Student: The target is a cupin domain-containing protein from Gammaproteobacteria, possibly just one domain of it: MPVKHIFSFDSLQNQAGQSVTAPAEVMLGGNPVTTDWPAFDSADGRVSIGIWESEEYHKIKQHPNEMEYCYILEGTVRISDKEGNSQEFSQGQAFIVQPGFDGVWESLGKVRKHYIICQCN

The starting nanobody, numbered sequentially along its chain: QVQLVETGGGLVQPGGSLRLSCAASGFDFSDSFVGWARQVPGKGLEWVSYIWYDALIHYQDSVKGRFTISRDNAKSTVYLQMNSLKPEDTAVYYCATLGTEYSESEPKFSWGQGTQVTVSS

Modelled complex:
Amino acid sequence: MPVKHIFSFDSLQNQAGQSVTAPAEVMLGGNPVTTDWPAFDSADGRVSIGIWESEEYHKIKQHPNEMEYCYILEGTVRISDKEGNSQEFSQGQAFIVQPGFDGVWESLGKVRKHYIICQCN
Amino acid sequence: QVQLVETGGGLVQPGGSLRLSCAASGFDFSDSFVGWARQVPGKGLEWVSYIWYDALIHYQDSVKGRFTISRDNAKSTVYLQMNSLKPEDTAVYYCATLGTEYSESEPKFSWGQGTQVTVSS
């Protein structure tokens, strides 16, 4: 039996995810169709938590006023800033995209992650 | 007012070379994202290459090793050197820059008028 006011992420993968097509205006390559499993959205819209999955996926990533925590469940992501610094994160690794980030996200093949997105303005 | 003017297109035999230029004005060129996308007949628009600052450079897999993007900040110009051209490179090539207003659903690219590249078989 589920514990009241506790939500297990494991149950999300048994549900059909929400198919989301990234806007052409941010896409630089790969498959723009991704899958999202929202777990929590705060009433004021400032916090979003869930699971996200993509195939190969390359897009503009700009976070002027929000933070994103990413935990990689599967695959490899390359994050690059506009100054050419790059870092890869694979299964079991986590990172934070801080407010002010300006660069690109690359899913190097299939990627699945937990995310927490918070507005910081 | 953002302006982007492409030059250097033309007709070339397979295996030949062309150098595209994009003269830019009306924005802070040295800090900008600038890139080349192409409209291939019968297909949608696809990104070929981009450069952000002097440092973050990306190429579509089909052009890696054949195309080289560069920029000259003193002339506010971005170049695409295209070597070993193939019939499938035939397209209208557009220069683009990323506008300063950002939203994850509405990043705004500004586009040039395009220059035709035709690789005859």

Tutor: Every structure and binding effect here is a computed estimate, with no experiment behind it.

Student: What happens with tyrosine in place of the binder's Phe33 and tryptophan in place of Tyr102?

Tutor: Phe33, in CDR1, rests against the target's Leu28 and Ile60, while Tyr102, in CDR3, has no regular partner. The pair is predicted to diminish binding sharply, and the variant cannot be placed reliably on the target. A hydroxyl may be unwelcome beside those greasy residues, though this variant cannot separate the two swaps.

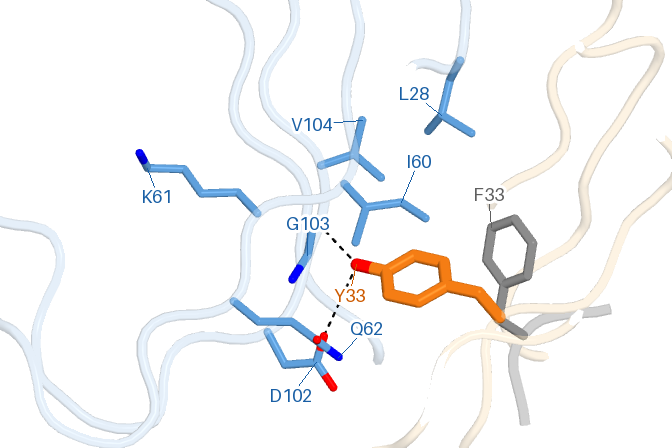
Tyrosine in place of Phe33 near target Leu28 and Ile60, with the old side chain gray, the new one orange and the target's residues blue. Throughout, dashed lines are the polar contacts of just the one model drawn; the description keeps to bonds found in a majority of the models.

Student: What about leucine in place of Trp52, with glutamine in place of Leu98?

Tutor: Trp52, in CDR2, lies across the target's Ile60, Lys82, Asp102 and Gly103, and Leu98, in CDR3, also meets Ile60. Predicted binding is greatly reduced, with no dependable arrangement of the complex. One swap shrinks a broad ring and the other adds polarity, so either could spoil the hydrophobic cover over Ile60.

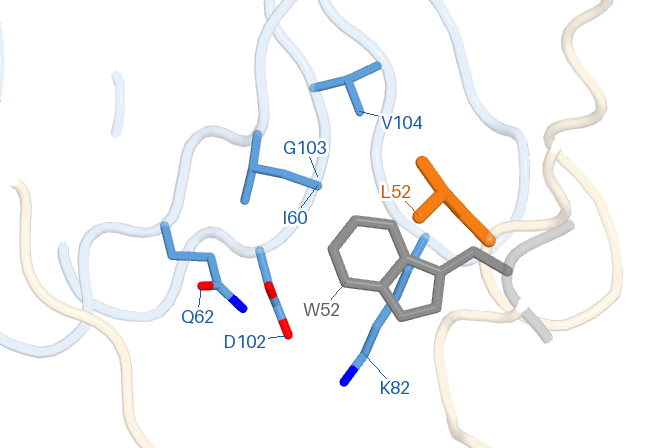
Leucine in place of Trp52, overlaid on the earlier pose, near target Ile60, Lys82, Asp102 and Gly103.

Student: And tyrosine in place of Phe33 by itself?

Tutor: That adds just a hydroxyl to the ring touching the target's Leu28 and Ile60. It is predicted to impair binding severely, and no convincing pose emerges. This swap is therefore enough to account for the first variant's result. The hydroxyl probably crowds the site, or is buried without a hydrogen-bond partner.

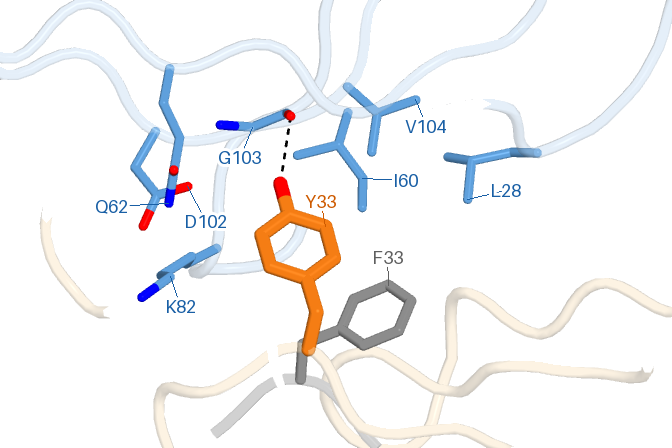
Tyrosine in place of Phe33, with target Leu28, Ile60, Asp102 and Gly103.

Student: Suppose we have tyrosine in place of both Trp52 and the binder's His58.

Tutor: Trp52 spans the patch from the target's Ile60 to Gly103. The binder's His58, in CDR2, touches and hydrogen-bonds to a target histidine that is also numbered 58. The variant is far inferior by the score, and its position on the target is uncertain. Both sites stay aromatic, which suggests that ring shape or the placement of polar atoms matters at one or both.

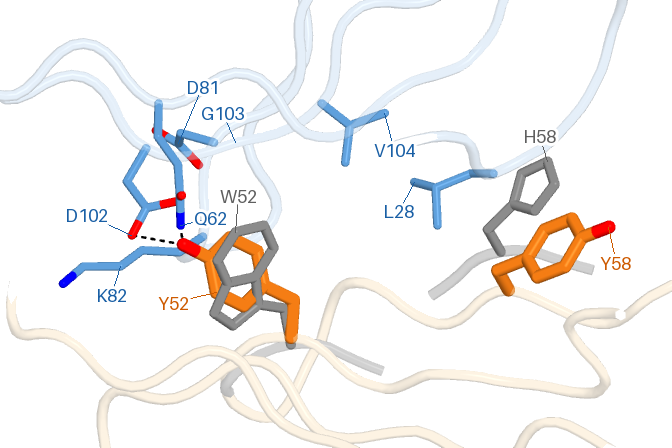
Tyrosine in place of both Trp52 and the binder's His58, near target Leu28, Lys82, Asp102 and Val104.

Student: How does alanine in place of Leu56 fare, along with valine in place of Tyr102?

Tutor: Leu56, in CDR2, nestles among the target's Ser80, Lys82, Gly84 and Val104, whereas Tyr102 makes no lasting contact. These swaps are predicted to destabilize the complex greatly, leaving no trustworthy pose. Alanine would leave much of the leucine's space empty, making it the likelier cause, though valine may contribute.

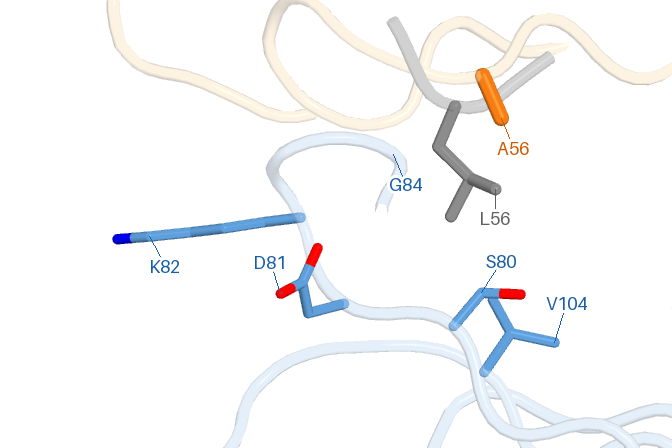
Alanine in place of Leu56, beside target Ser80, Lys82, Gly84 and Val104.

Student: What does threonine in place of the binder's His58 do?

Tutor: It removes the ring that leans on and hydrogen-bonds to the target's His58. Predicted binding falls steeply, and the nanobody finds no clear seat. Threonine can form hydrogen bonds too, but it is probably too short and lacks the flat surface to meet that histidine in the same way.

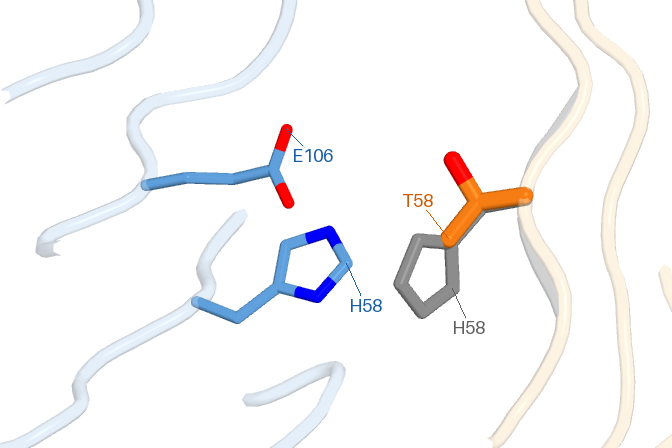
Threonine in place of the binder's His58, near target His58 and Glu106.

Student: Now leucine in place of Phe33, and glutamate in place of Leu56?

Tutor: Phe33 covers the target's Leu28 and Ile60, and Leu56 sits by Val104 and Lys82. Together the swaps are predicted to impair binding heavily, with no reliable docking. Leucine may underfill the ring's space, while glutamate brings a charge against a hydrophobic valine, which the nearby lysine may not offset. Either could be responsible.

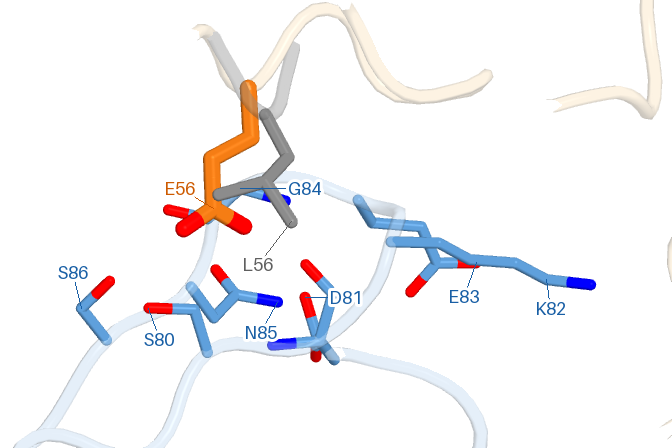
Glutamate in place of Leu56, overlaid on the earlier pose, near target Ser80, Lys82, Glu83 and Gly84.

Student: What about tyrosine in place of Trp52 with glycine in place of Pro107?

Tutor: Trp52 has its broad contact around the target's Gly103, while Pro107, in CDR3, only grazes Glu25 and Val26. Again predicted binding is much reduced, and the pose is unresolved. Glycine might loosen the loop, but the recurring change at position 52 makes me suspect that a single ring cannot replace tryptophan's two.

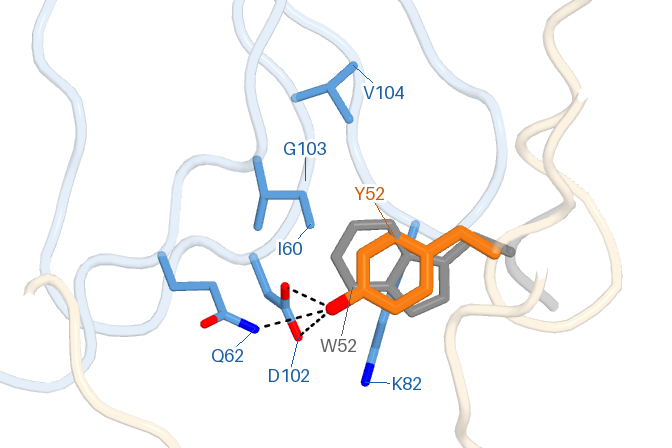
Tyrosine in place of Trp52, with target Ile60, Lys82, Asp102 and Gly103.

Student: And glycine in place of Tyr53, plus aspartate in place of Glu104?

Tutor: Tyr53, in CDR2, lies against the target's Glu83, and the binder's Glu104, in CDR3, has no consistent contact. Predicted binding is essentially unchanged, so the working design is still the starting one. Gly53 just brushes the target's Lys82, Asp104 finds no partner, and Leu56 loses touch with Gly84. The tyrosine's contact looks dispensable.

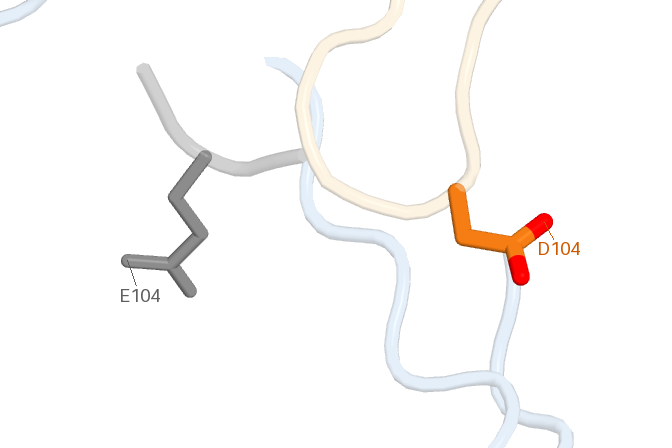
Aspartate in place of Glu104, with the old binder overlaid on the new pose and no target residue near enough to draw.

Student: What comes of aspartate in place of Ser30?

Tutor: Ser30 is in CDR1 and does not regularly touch the target. The swap leaves predicted binding about the same and is not kept. Aspartate makes no steady contact either, so its charge presumably stays in solvent.

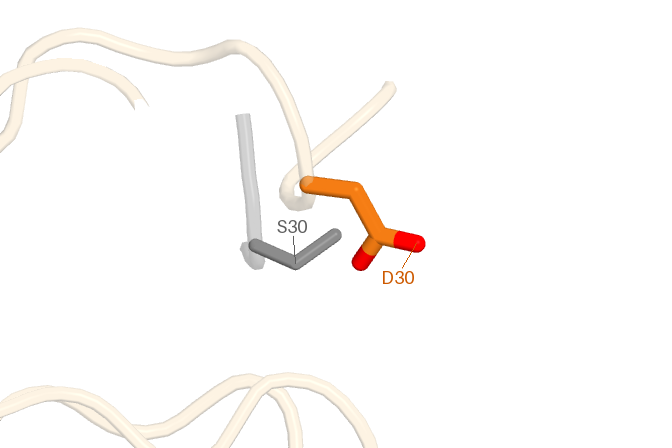
Aspartate in place of Ser30, with no target residue within drawing range.

Student: How about leucine in place of Tyr53 and glutamate in place of Leu56?

Tutor: Tyr53 meets the target's Glu83, and Leu56 fills the space by Ser80, Lys82, Gly84 and Val104. This combination is predicted to diminish binding drastically, and no credible complex forms in the model. Since position 53 has tolerated losing its side chain, suspicion falls on glutamate, which would pay to shed water in the leucine's niche.

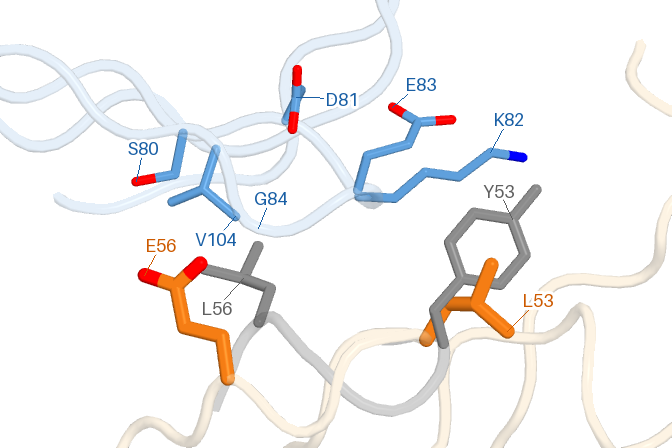
Glutamate in place of Leu56 and leucine in place of Tyr53, near target Ser80, Lys82, Glu83 and Val104.

Student: What if there is valine in place of Trp52 and arginine in place of Phe109?

Tutor: Trp52 reaches from the target's Ile60 to Lys82, and Phe109, in CDR3, rests on Glu25. By the score, the variant is far inferior, with no well-defined pose. Valine probably leaves a gap. Arginine could in principle pair with Glu25, but nothing here shows that, and the blame cannot be divided.

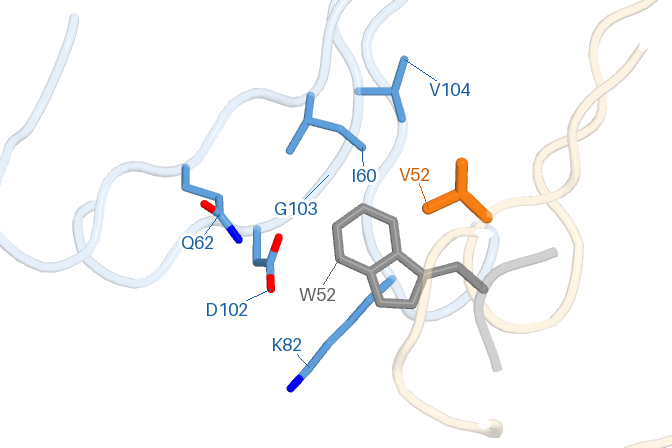
Valine in place of Trp52, beside target Ile60, Lys82, Asp102 and Gly103.

Student: And phenylalanine in place of Tyr53, again with arginine in place of Phe109?

Tutor: The original rings touch the target's Glu83 and Glu25, respectively. The swaps are predicted to destabilize the complex severely, and its geometry is left in doubt. Dropping a hydroxyl at a tolerant position seems mild, so arginine is the stronger suspect. Position 109 may need a hydrophobic ring even though its neighbor on the target is acidic.

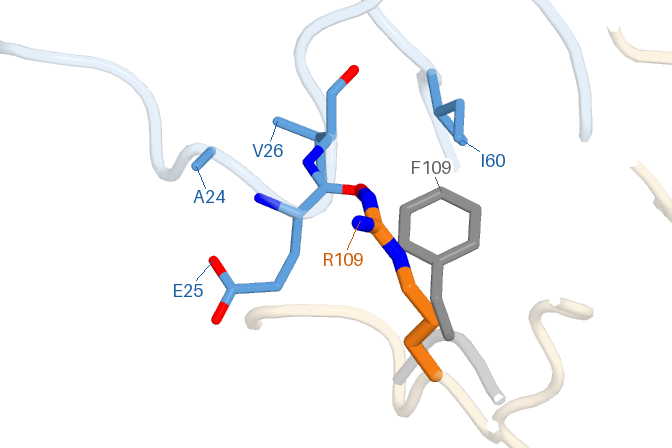
Arginine in place of Phe109, near target Ala24, Glu25, Val26 and Ile60.

Student: What does isoleucine in place of Gly99 do?

Tutor: Gly99 sits in CDR3, next to Leu98, without a steady contact of its own. The swap is predicted to improve binding, and this variant becomes the working design. Ile99 has no regular target partner either, so the contacts do not explain the gain. A branched side chain might steady the loop, but that is conjecture.

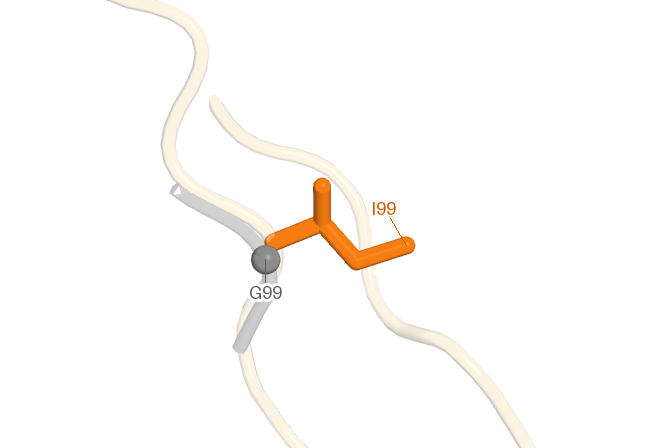
Isoleucine in place of Gly99, with no target residue close enough to show.

Student: On that background, what about glycine in place of both Tyr53 and Ser105?

Tutor: Tyr53 still leans on the target's Glu83, and Ser105, in CDR3, has no persistent contact. Predicted binding is improved, so both glycines join Ile99 in the working design. Gly53 skims the target's Lys82, Gly105 stays unengaged, and Leu56 again loses Gly84. Those contacts offer no explanation. Gly53 was part of a neutral pair earlier, but the partner swap and background differ, so neither glycine can take sole credit.

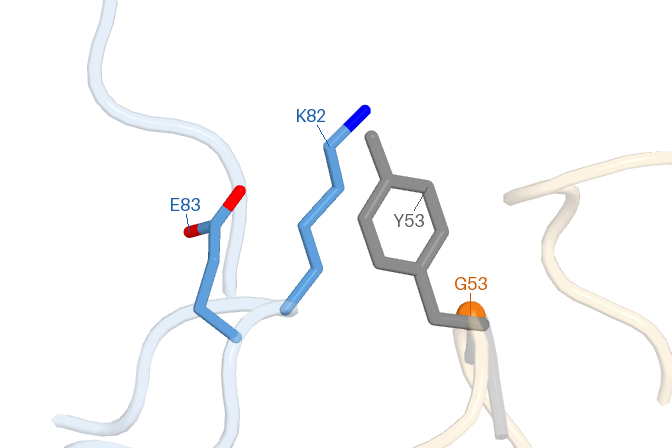
Glycine in place of Tyr53, beside target Lys82 and Glu83.

Student: What happens with proline in place of Ala55 and isoleucine in place of Leu56?

Tutor: In CDR2, Ala55 touches the target's Glu83, and Leu56 touches Ser80, Lys82 and Val104. The variant is plainly inferior by the score, and the working design stands. Pro55 gives up Glu83 and only brushes Lys82 and Gly84, while Ile56 keeps the leucine's partners and adds Asp81. The binder's Asp54 also gains contact with Glu83 and a backbone-to-backbone hydrogen bond with Lys82. The added contacts do not account for the loss, though proline or the branched isoleucine may strain the loop.

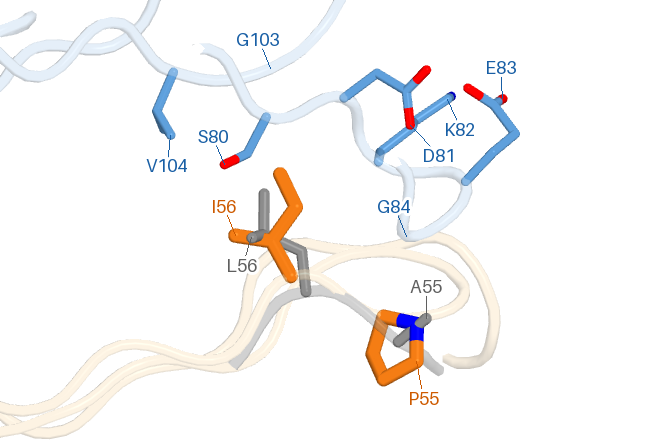
Isoleucine in place of Leu56 and proline in place of Ala55, near target Ser80, Asp81, Lys82, Glu83 and Val104.

Student: And glutamate in place of Tyr102, with serine in place of Pro107?

Tutor: Tyr102 has no steady partner, and in the working design Pro107 rests on the target's Val26. The pair is predicted to boost binding, and both swaps are carried forward. Ser107 hydrogen-bonds to the target's Gln62, while Glu102 makes no regular contact. The binder's Lys108 now meets Glu25, and Phe109 reaches Val26. Releasing the proline may let CDR3 settle closer, although glutamate's share is unknown.

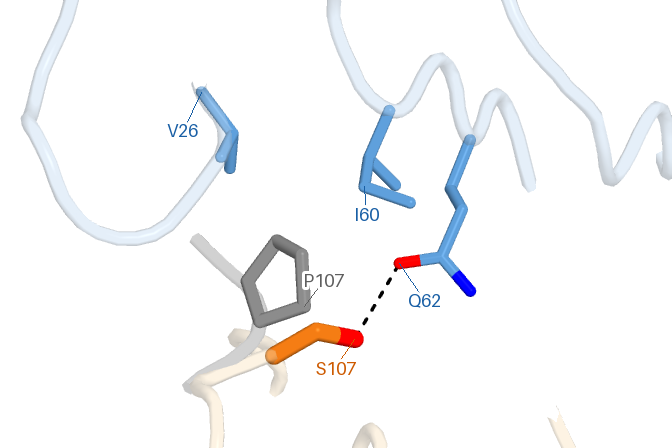
Serine in place of Pro107, with target Val26, Ile60 and Gln62.

Student: Which design comes out best overall?

Tutor: That last variant, carrying Gly53, Ile99, Glu102, Gly105 and Ser107. It is far superior to the start by the score, though its modeled interface is only moderately certain.

Its sequence is: QVQLVETGGGLVQPGGSLRLSCAASGFDFSDSFVGWARQVPGKGLEWVSYIWGDALIHYQDSVKGRFTISRDNAKSTVYLQMNSLKPEDTAVYYCATLITEESEGESKFSWGQGTQVTVSS

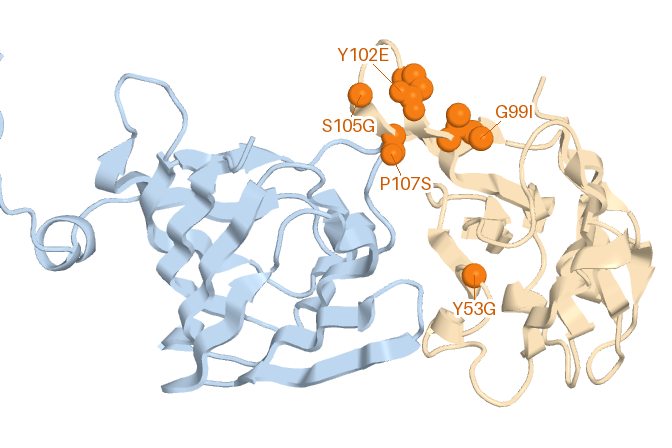
The whole final complex, with the target pale blue, the binder pale orange and the side chains that differ from the start as orange spheres.

Student: So what does this target want from a binder?

Tutor: The predictions favor hydrophobic cover for the target's Leu28, Ile60 and Val104, supplied by the binder's Phe33, Trp52, Leu56, Leu98 and Phe109. Framework Trp47 and CDR2's Tyr50 also touch Leu28, and they hydrogen-bond to the target's Met27 backbone and His58, respectively, though neither was varied.

The clearest preferences are phenylalanine over tyrosine at binder position 33, and histidine over threonine at 58, where the ring still meets the target's histidine in the final model without the earlier hydrogen bond. Paired swaps suggest keeping tryptophan at 52, leucine at 56 and 98, and phenylalanine at 109. Avoid shrinking these side chains or making them polar or charged, and be wary of proline at 55 combined with isoleucine at 56.

The predicted gains come with changes around that core: isoleucine at 99, glycines at 53 and 105 together, and glutamate at 102 together with a serine at 107 that reaches the target's Gln62.